# Mutations in a nanobody designed against a 4'-phosphopantetheinyl transferase

The target was a 4'-phosphopantetheinyl transferase from Chelatococcus. Its binding site was formed mainly by loops and helices.

Target sequence: MPPWPADGEVHVWSATLDEGDWAQAEGILGSDEVAKAAAYRFAHDGARFSRARILRRLVLARYLGCAAGDIAFGETGIRRPCLADREGARVQGLDFNTSRSADMALIAVASGMRVGIDIEVARVMDDIDEIARQHFHVNEWLAIAGERAPAAKQNVFLRCWTRKEALTKAMGVGLHLPLHAFFVGTEPEAAPFRAFFDVDPSGQPGWWLTDLSVPPAYAALASDGVPKRLHLWRMRL

Starting nanobody: DVQLQASGGGSVQAGGSLRLSCVASQNVDSFGQLGWYRQVPGSQRERVALIFGPLILYAGSVEGRFTISRDNAKNSIYLQMNNLKPEDSAVYYCRATDLSEYWGQGTQVTVSS

A model of the two together, with the target as the first chain:
Amino acid sequence: MPPWPADGEVHVWSATLDEGDWAQAEGILGSDEVAKAAAYRFAHDGARFSRARILRRLVLARYLGCAAGDIAFGETGIRRPCLADREGARVQGLDFNTSRSADMALIAVASGMRVGIDIEVARVMDDIDEIARQHFHVNEWLAIAGERAPAAKQNVFLRCWTRKEALTKAMGVGLHLPLHAFFVGTEPEAAPFRAFFDVDPSGQPGWWLTDLSVPPAYAALASDGVPKRLHLWRMRL
Amino acid sequence: DVQLQASGGGSVQAGGSLRLSCVASQNVDSFGQLGWYRQVPGSQRERVALIFGPLILYAGSVEGRFTISRDNAKNSIYLQMNNLKPEDSAVYYCRATDLSEYWGQGTQVTVSS
Repeated sequence: MPPWPADGEVHVWSATLDEGDWAQAEGILGSDEVAKAAAYRFAHDGARFSRARILRRLVLARYLGCAAGDIAFGETGIRRPCLADREGARVQGLDFNTSRSADMALIAVASGMRVGIDIEVARVMDDIDEIARQHFHVNEWLAIAGERAPAAKQNVFLRCWTRKEALTKAMGVGLHLPLHAFFVGTEPEAAPFRAFFDVDPSGQPGWWLTDLSVPPAYAALASDGVPKRLHLWRMRL
Repeated sequence: DVQLQASGGGSVQAGGSLRLSCVASQNVDSFGQLGWYRQVPGSQRERVALIFGPLILYAGSVEGRFTISRDNAKNSIYLQMNNLKPEDSAVYYCRATDLSEYWGQGTQVTVSS
């Protein structure tokens, strides 16, 4: 069992949703989760949804010391799931965030710190330059436009995109914060670093970004404090 | 295999409106990009509107007049076209991407002066 996250510590769990024996854990899902999975037109999409929800429950149960099926969820901010008690009130002390792309899933868990996480598997993309020009910070757009090779251009774009998504999820602001209003860097970074804001929308001293190595995907963690220690684990079923 | 079925084209006078629909054979939020493109005979297909996650991109010639949207419950994307002009006449195609790209069969829009 992982220990409770220490101050400044973030735990990241990963899983490959198309691998493993998930059938034995399907019984932990709530009726609403089962209904949502069944609503997918293709079975593989429904299965990935179910398995991401199983993963979330199994990971959080290890910290909460309760049955995975008994965990309750609510929302805080713009479509930001949170832990809830039996009366629907937000449970304090532990924060989490999840992201899924294709068959890959990530969950970040922290205590005393807000976290956001994003993962993106590369897909066919057109109009990268125009998307970046209209929506990203000018320094990000210039770096993307400066890449001549299509694969390199997409690499820089997805690096920026995952960082921006992780950050806005950690903040819980959705599109109320324009993506061009802050800069998330354009180069790979080995250590946590600060995002730069033209105007600080939160009044908080800083938001931090950490690149995550989850090949072949792009992934980033955002936090409202410096992650002093990062643990990465793989959930295997 | 992914199927896209476009509809809603037709003939309309300048200044009028049309709404195009495209029904997908899988959940539209599973795609990387969703969009509408148009083609006039003898020209290359051009982007009209594109969705990437929460981000939207319009061609300059349609901005303020056209609106792209999606309805995940109906597995559909839409193009609301207002204040139509004769130069908007074209075959309109919906497009979706994941590891591959998929196209609808197209729907004709004709705007008369």

The site included the target loop from R123 to D127 and a largely hydrophobic surface comprising F157, W161, L175 and L179. Numbering is sequential along each chain and follows no antibody scheme. All structures and binding outcomes were computed, and none came from an assay.

Each mutant was made from and compared with the current lead, initially the starting nanobody.

## G32F + S100G

Nanobody G32, in CDR1, only grazed target R123, as did S100, in CDR3, target V124. With G32F and S100G together, the mutant was predicted to bind more tightly and became the current lead.

F32 packed against target E120, R123, M125 and L158, while G100 remained peripheral. The backbone of nanobody S30 gained a hydrogen bond to target R123, and nanobody L50 met target D127. The ring probably filled vacant space, although this mutant alone could not separate the two mutations.

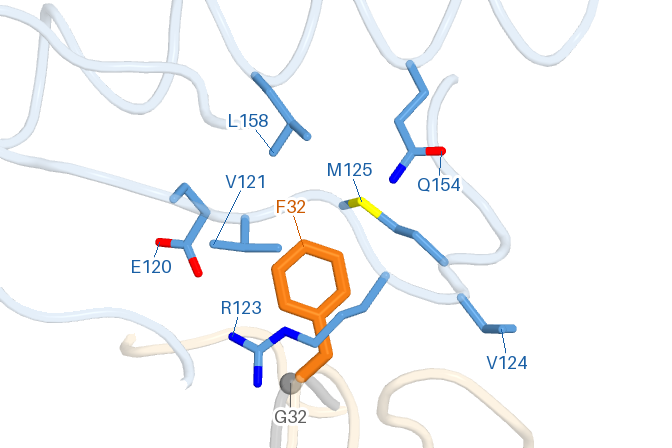
G32F near target E120, R123, M125 and L158, with the old side chain in gray, the new one in orange and target residues in blue. The close-ups each come from a single predicted structure, whose polar contacts are dashed; some don't hold up in repeat predictions, and the text doesn't count them.

## D98N

D98N neutralized a CDR3 aspartate that, in the current lead, formed a salt bridge with target R123 and a main-chain hydrogen bond with target V124. The mutant was predicted to bind far more weakly.

N98 kept the main-chain bond, but the salt bridge disappeared, as did the bond from nanobody S30 to target R123. Because asparagine is close to aspartate in size, the lost charge was the likely cause.

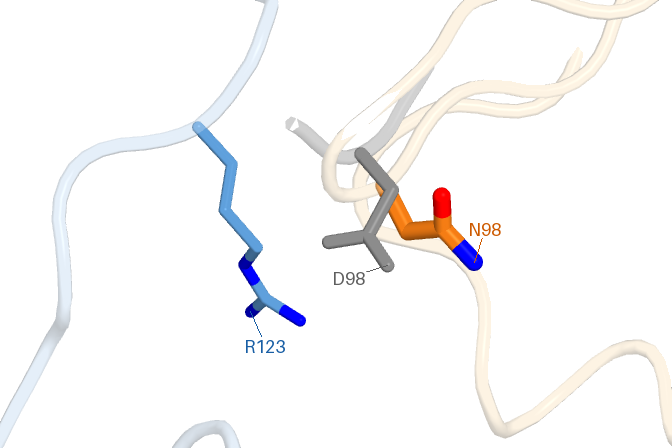
D98N beside target R123.

## Q33F

In CDR1, Q33 lay against target M125 and hydrogen-bonded to the backbone of target D126. Q33F gave a nanobody predicted to bind much more weakly.

No reliable model of the complex emerged, so its contacts were unknown. A phenyl ring cannot replace the amide's hydrogen bond and may also have fitted poorly.

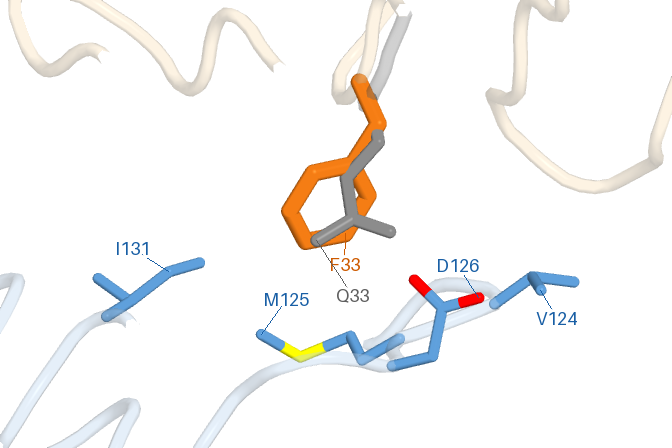
Q33F with target V124, M125, D126 and I131.

## D98G

D98G removed the side chain that paired with target R123, at the position whose backbone bonded to target V124. This mutant was predicted to bind far more weakly than the current lead.

The backbone bond survived without the salt bridge. Nanobody F52 gained contact with target I131, and nanobody L50 lost target D127. Together with D98N, this suggested that backbone pairing could not compensate for the missing carboxylate.

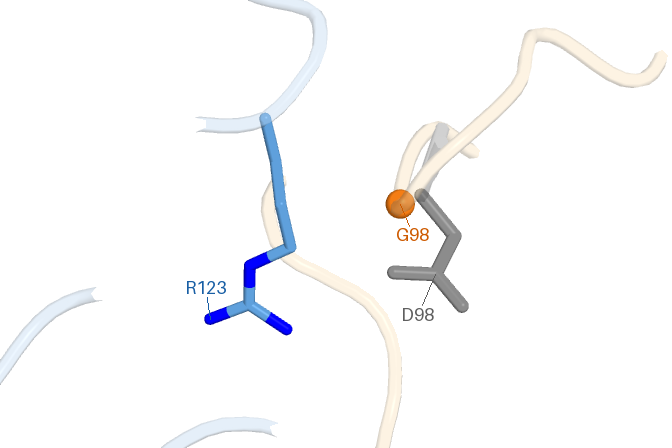
D98G beside target R123.

## G53R

G53R placed arginine at a CDR2 position that had no consistent target contact. The mutant was predicted to bind more tightly, and the mutation was carried forward.

R53 formed a salt bridge with target E120 and rested against target W161. These gains apparently outweighed any repulsion from the nearby positive charge of target R123.

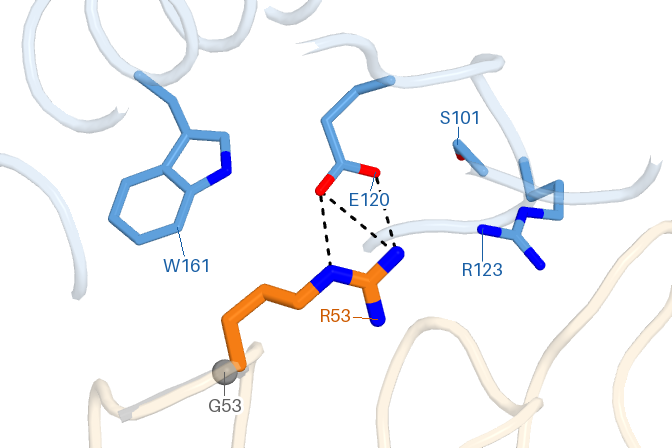
G53R among target S101, E120, R123 and W161.

## F32Q + Q33F

F32Q and Q33F swapped neighboring CDR1 residues. F32 had contacted target R123, M125 and L158, while Q33 had engaged target M125 and the D126 backbone. After the swap, the nanobody was predicted to bind much more weakly.

Its placement on the target was too uncertain to assign contacts. The ring and amide appeared not to be interchangeable, though Q33F, already harmful in an earlier lead, might have sufficed for the loss.

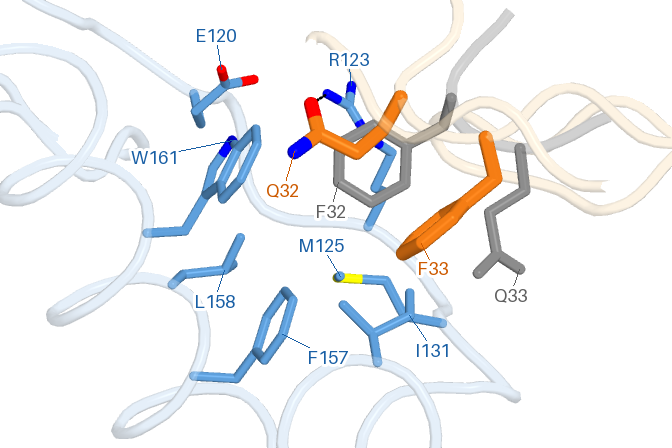
F32Q + Q33F near target R123, M125, I131 and L158.

## F32G

F32G restored the original glycine, removing the ring that touched target R123, M125 and L158. The revertant was predicted to bind far more weakly.

G32 made only glancing contact with target R123. Nanobody R53 also lost target E120 and W161, and nanobody L55 lost target I131. Since G100 remained, this mutant isolated the value of F32, which seemed both to supply packing and to help seat CDR2.

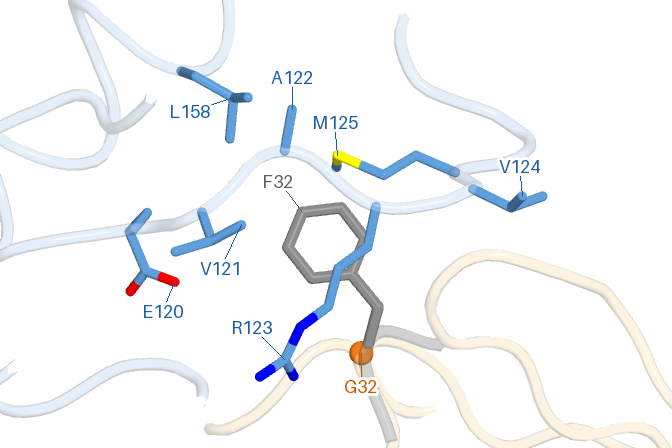
F32G with target E120, R123, M125 and L158.

## Q33S

Q33S shortened the side chain that reached target M125 and the D126 backbone. With serine there, the nanobody was predicted to bind much more weakly.

The complex could not be modelled with confidence. Since neither a small polar residue nor a large aromatic one substituted, the position probably needed both the reach and the hydrogen bonding of glutamine.

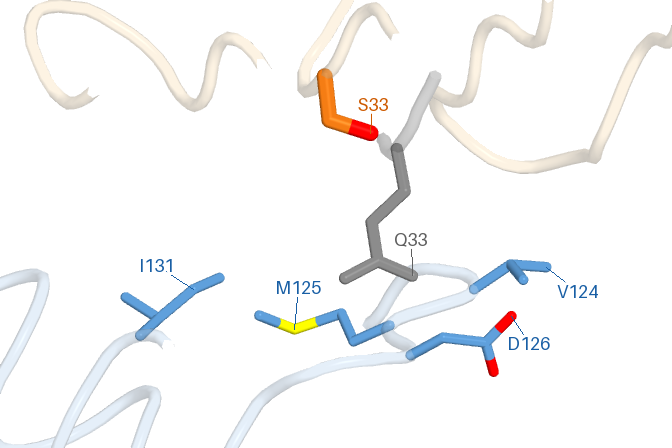
Q33S near target M125 and D126.

## F32N + L55I

F32N replaced the ring lying against target R123, M125 and L158, and L55I reshaped a CDR2 residue touching target I131, H135, W161 and L179. The double mutant was predicted to bind far more weakly.

N32 retained target R123 and hydrogen-bonded to the V124 backbone but lost M125 and L158, while I55 lost target L179. Nanobody I56 lost its backbone bond to target H135, and nanobody D98 its salt bridge. New contacts, including a hydrogen bond from nanobody Y37 to target D126, evidently did not compensate. Reduced hydrophobic packing was a plausible cause, but neither mutation's share could be determined.

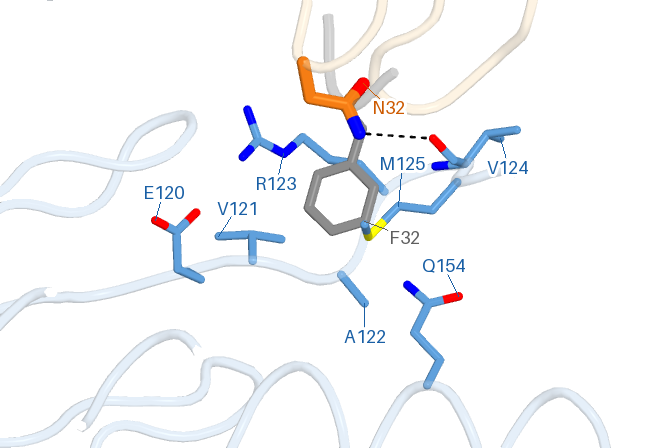
F32N near target R123, V124 and M125.

## L55K + D98W

L55K put a charge among target I131, H135, W161 and L179, while D98W replaced the aspartate engaging target R123 and V124. Together they yielded a mutant predicted to bind much more weakly.

No dependable bound arrangement was found. Burying lysine in hydrophobic surroundings, losing the salt bridge or accommodating tryptophan could each have contributed.

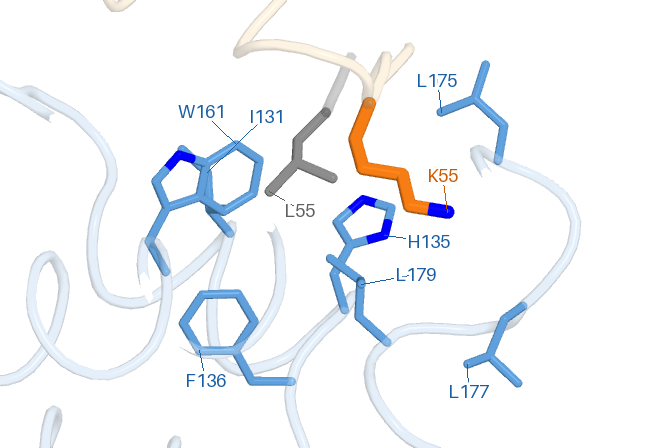
L55K among target I131, H135, W161 and L179.

## F32S

F32S substituted a small polar residue for the ring contacting target R123, M125 and L158. Relative to the current lead, it was predicted to bind far more weakly.

S32 touched target R123 and bonded to the V124 backbone, and nanobody N75 met target R41. However, nanobody D98 lost its salt bridge and nanobody L55 lost target I131. As with asparagine, an added hydrogen bond seemed a poor exchange for hydrophobic bulk.

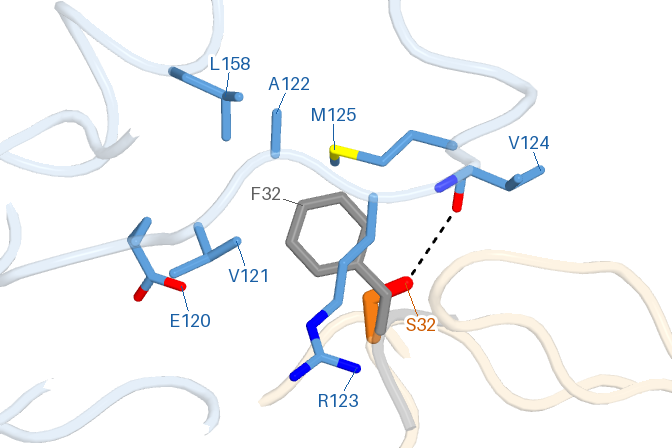
F32S with target R123, V124, M125 and L158.

## T97N

In CDR3, T97 both packed against target V124 and hydrogen-bonded to its backbone. The T97N mutant was predicted to bind more weakly.

N97 preserved the hydrogen bond but not the packing. The backbone bonds from nanobody D98 to target V124 and from nanobody S30 to target R123 were also lost. Threonine's compact, branched shape may have kept CDR3 aligned with the target loop.

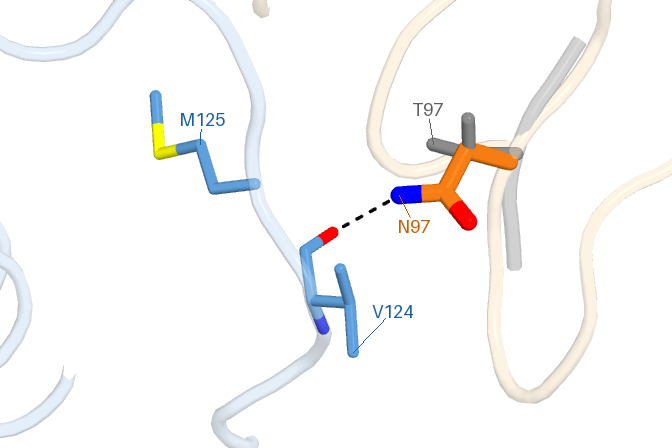
T97N beside target V124 and M125.

## L99M

L99M altered a CDR3 residue that only brushed target R123 and V124. The mutant was predicted to bind about as tightly as the current lead and was not adopted.

M99 packed against target R123, while nanobody N27 lost contact with target Y40. These changes may have cancelled, or both may have mattered little.

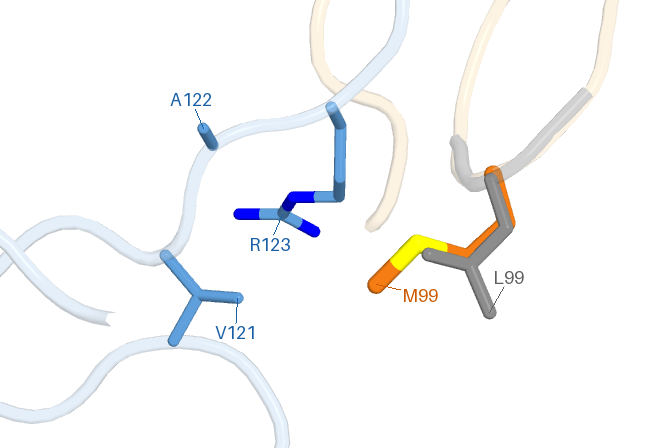
L99M near target V121, A122 and R123.

## P54Y

P54Y replaced a CDR2 proline that sat against target W161 and L175. Predicted to bind more tightly, this mutant became the current lead.

Y54 kept both contacts and added packing and a hydrogen bond with target E165. Tyrosine probably suited this mixed surface because its ring covered hydrophobic residues while its hydroxyl could reach the carboxylate.

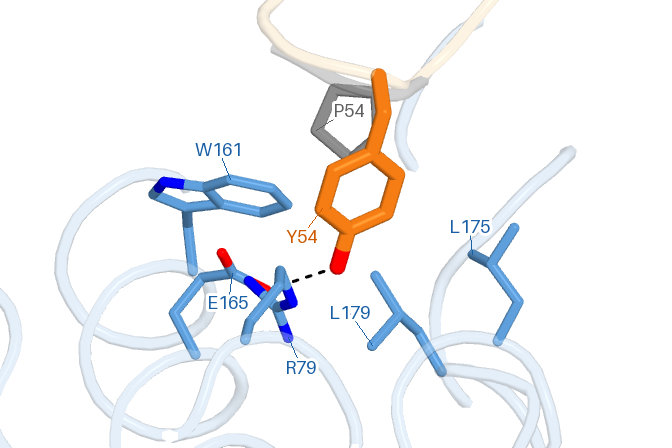
P54Y among target W161, E165, L175 and L179.

## F52M + R53K

F52M changed a CDR2 ring touching target M125, F157 and W161, and R53K changed the arginine engaging target E120 and W161. The pair produced a nanobody predicted to bind far more weakly.

M52 exchanged target M125 for I131, while K53 kept both the salt bridge and the packing. Nanobody N27 lost its contacts with target D45, and nanobody S30 its bond to target R123. The modest local changes did not readily explain so large an effect, and neither mutation was tested alone.

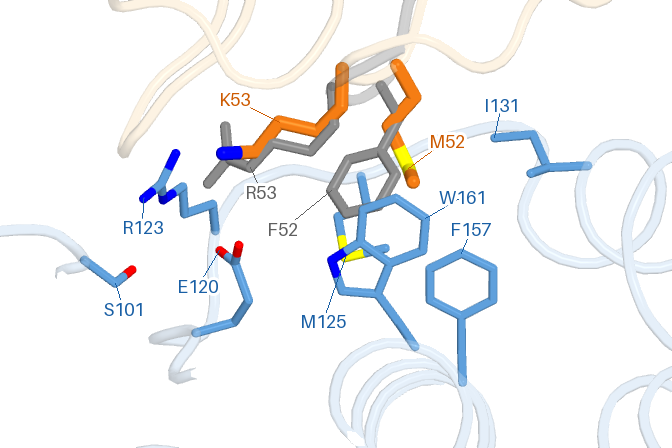
F52M + R53K near target E120, M125, F157 and W161.

## The nanobody carrying G32F + G53R + P54Y + S100G

The best design combined these four mutations. It was predicted to bind far more tightly than the starting nanobody, with a confidently modelled interface.

Final sequence: DVQLQASGGGSVQAGGSLRLSCVASQNVDSFFQLGWYRQVPGSQRERVALIFRYLILYAGSVEGRFTISRDNAKNSIYLQMNNLKPEDSAVYYCRATDLGEYWGQGTQVTVSS

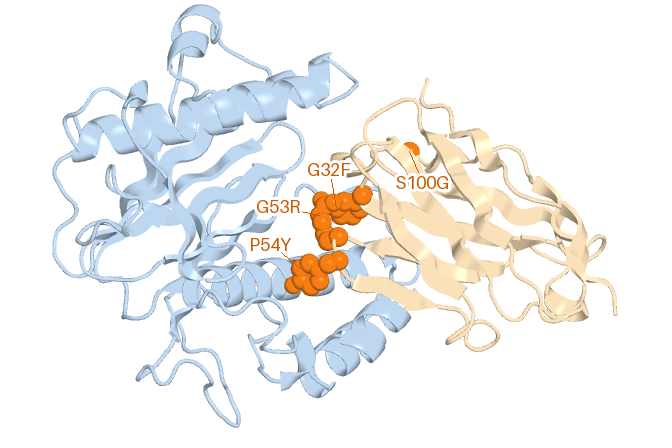
The whole final complex, with the target in pale blue, the nanobody in pale orange and side chains differing from the start as orange spheres.

Along the target's R123 to D127 loop, the predictions favored hydrophobic bulk at nanobody position 32 (phenylalanine), a long hydrogen-bonding amide at 33 (glutamine), threonine at 97 and a negative charge at 98 (aspartate). Nanobody R47 and R95 formed salt bridges with target D127 and D126, respectively, but were never varied.

Around target W161, the predictions favored CDR2 side chains that combined packing with a polar bond: arginine at 53 for target E120 and tyrosine at 54 for target E165. They also supported keeping nanobody F52 and L55, although that evidence came only from double mutants. Methionine at 99 made little difference, and the contribution of G100 was never isolated.

The nanobody changes to avoid, according to the predictions, were small or polar residues at 32, phenylalanine or serine at 33, asparagine at 97 and loss of the charge at 98. New polar contacts were favored where they added to existing packing, and disfavored where they replaced it.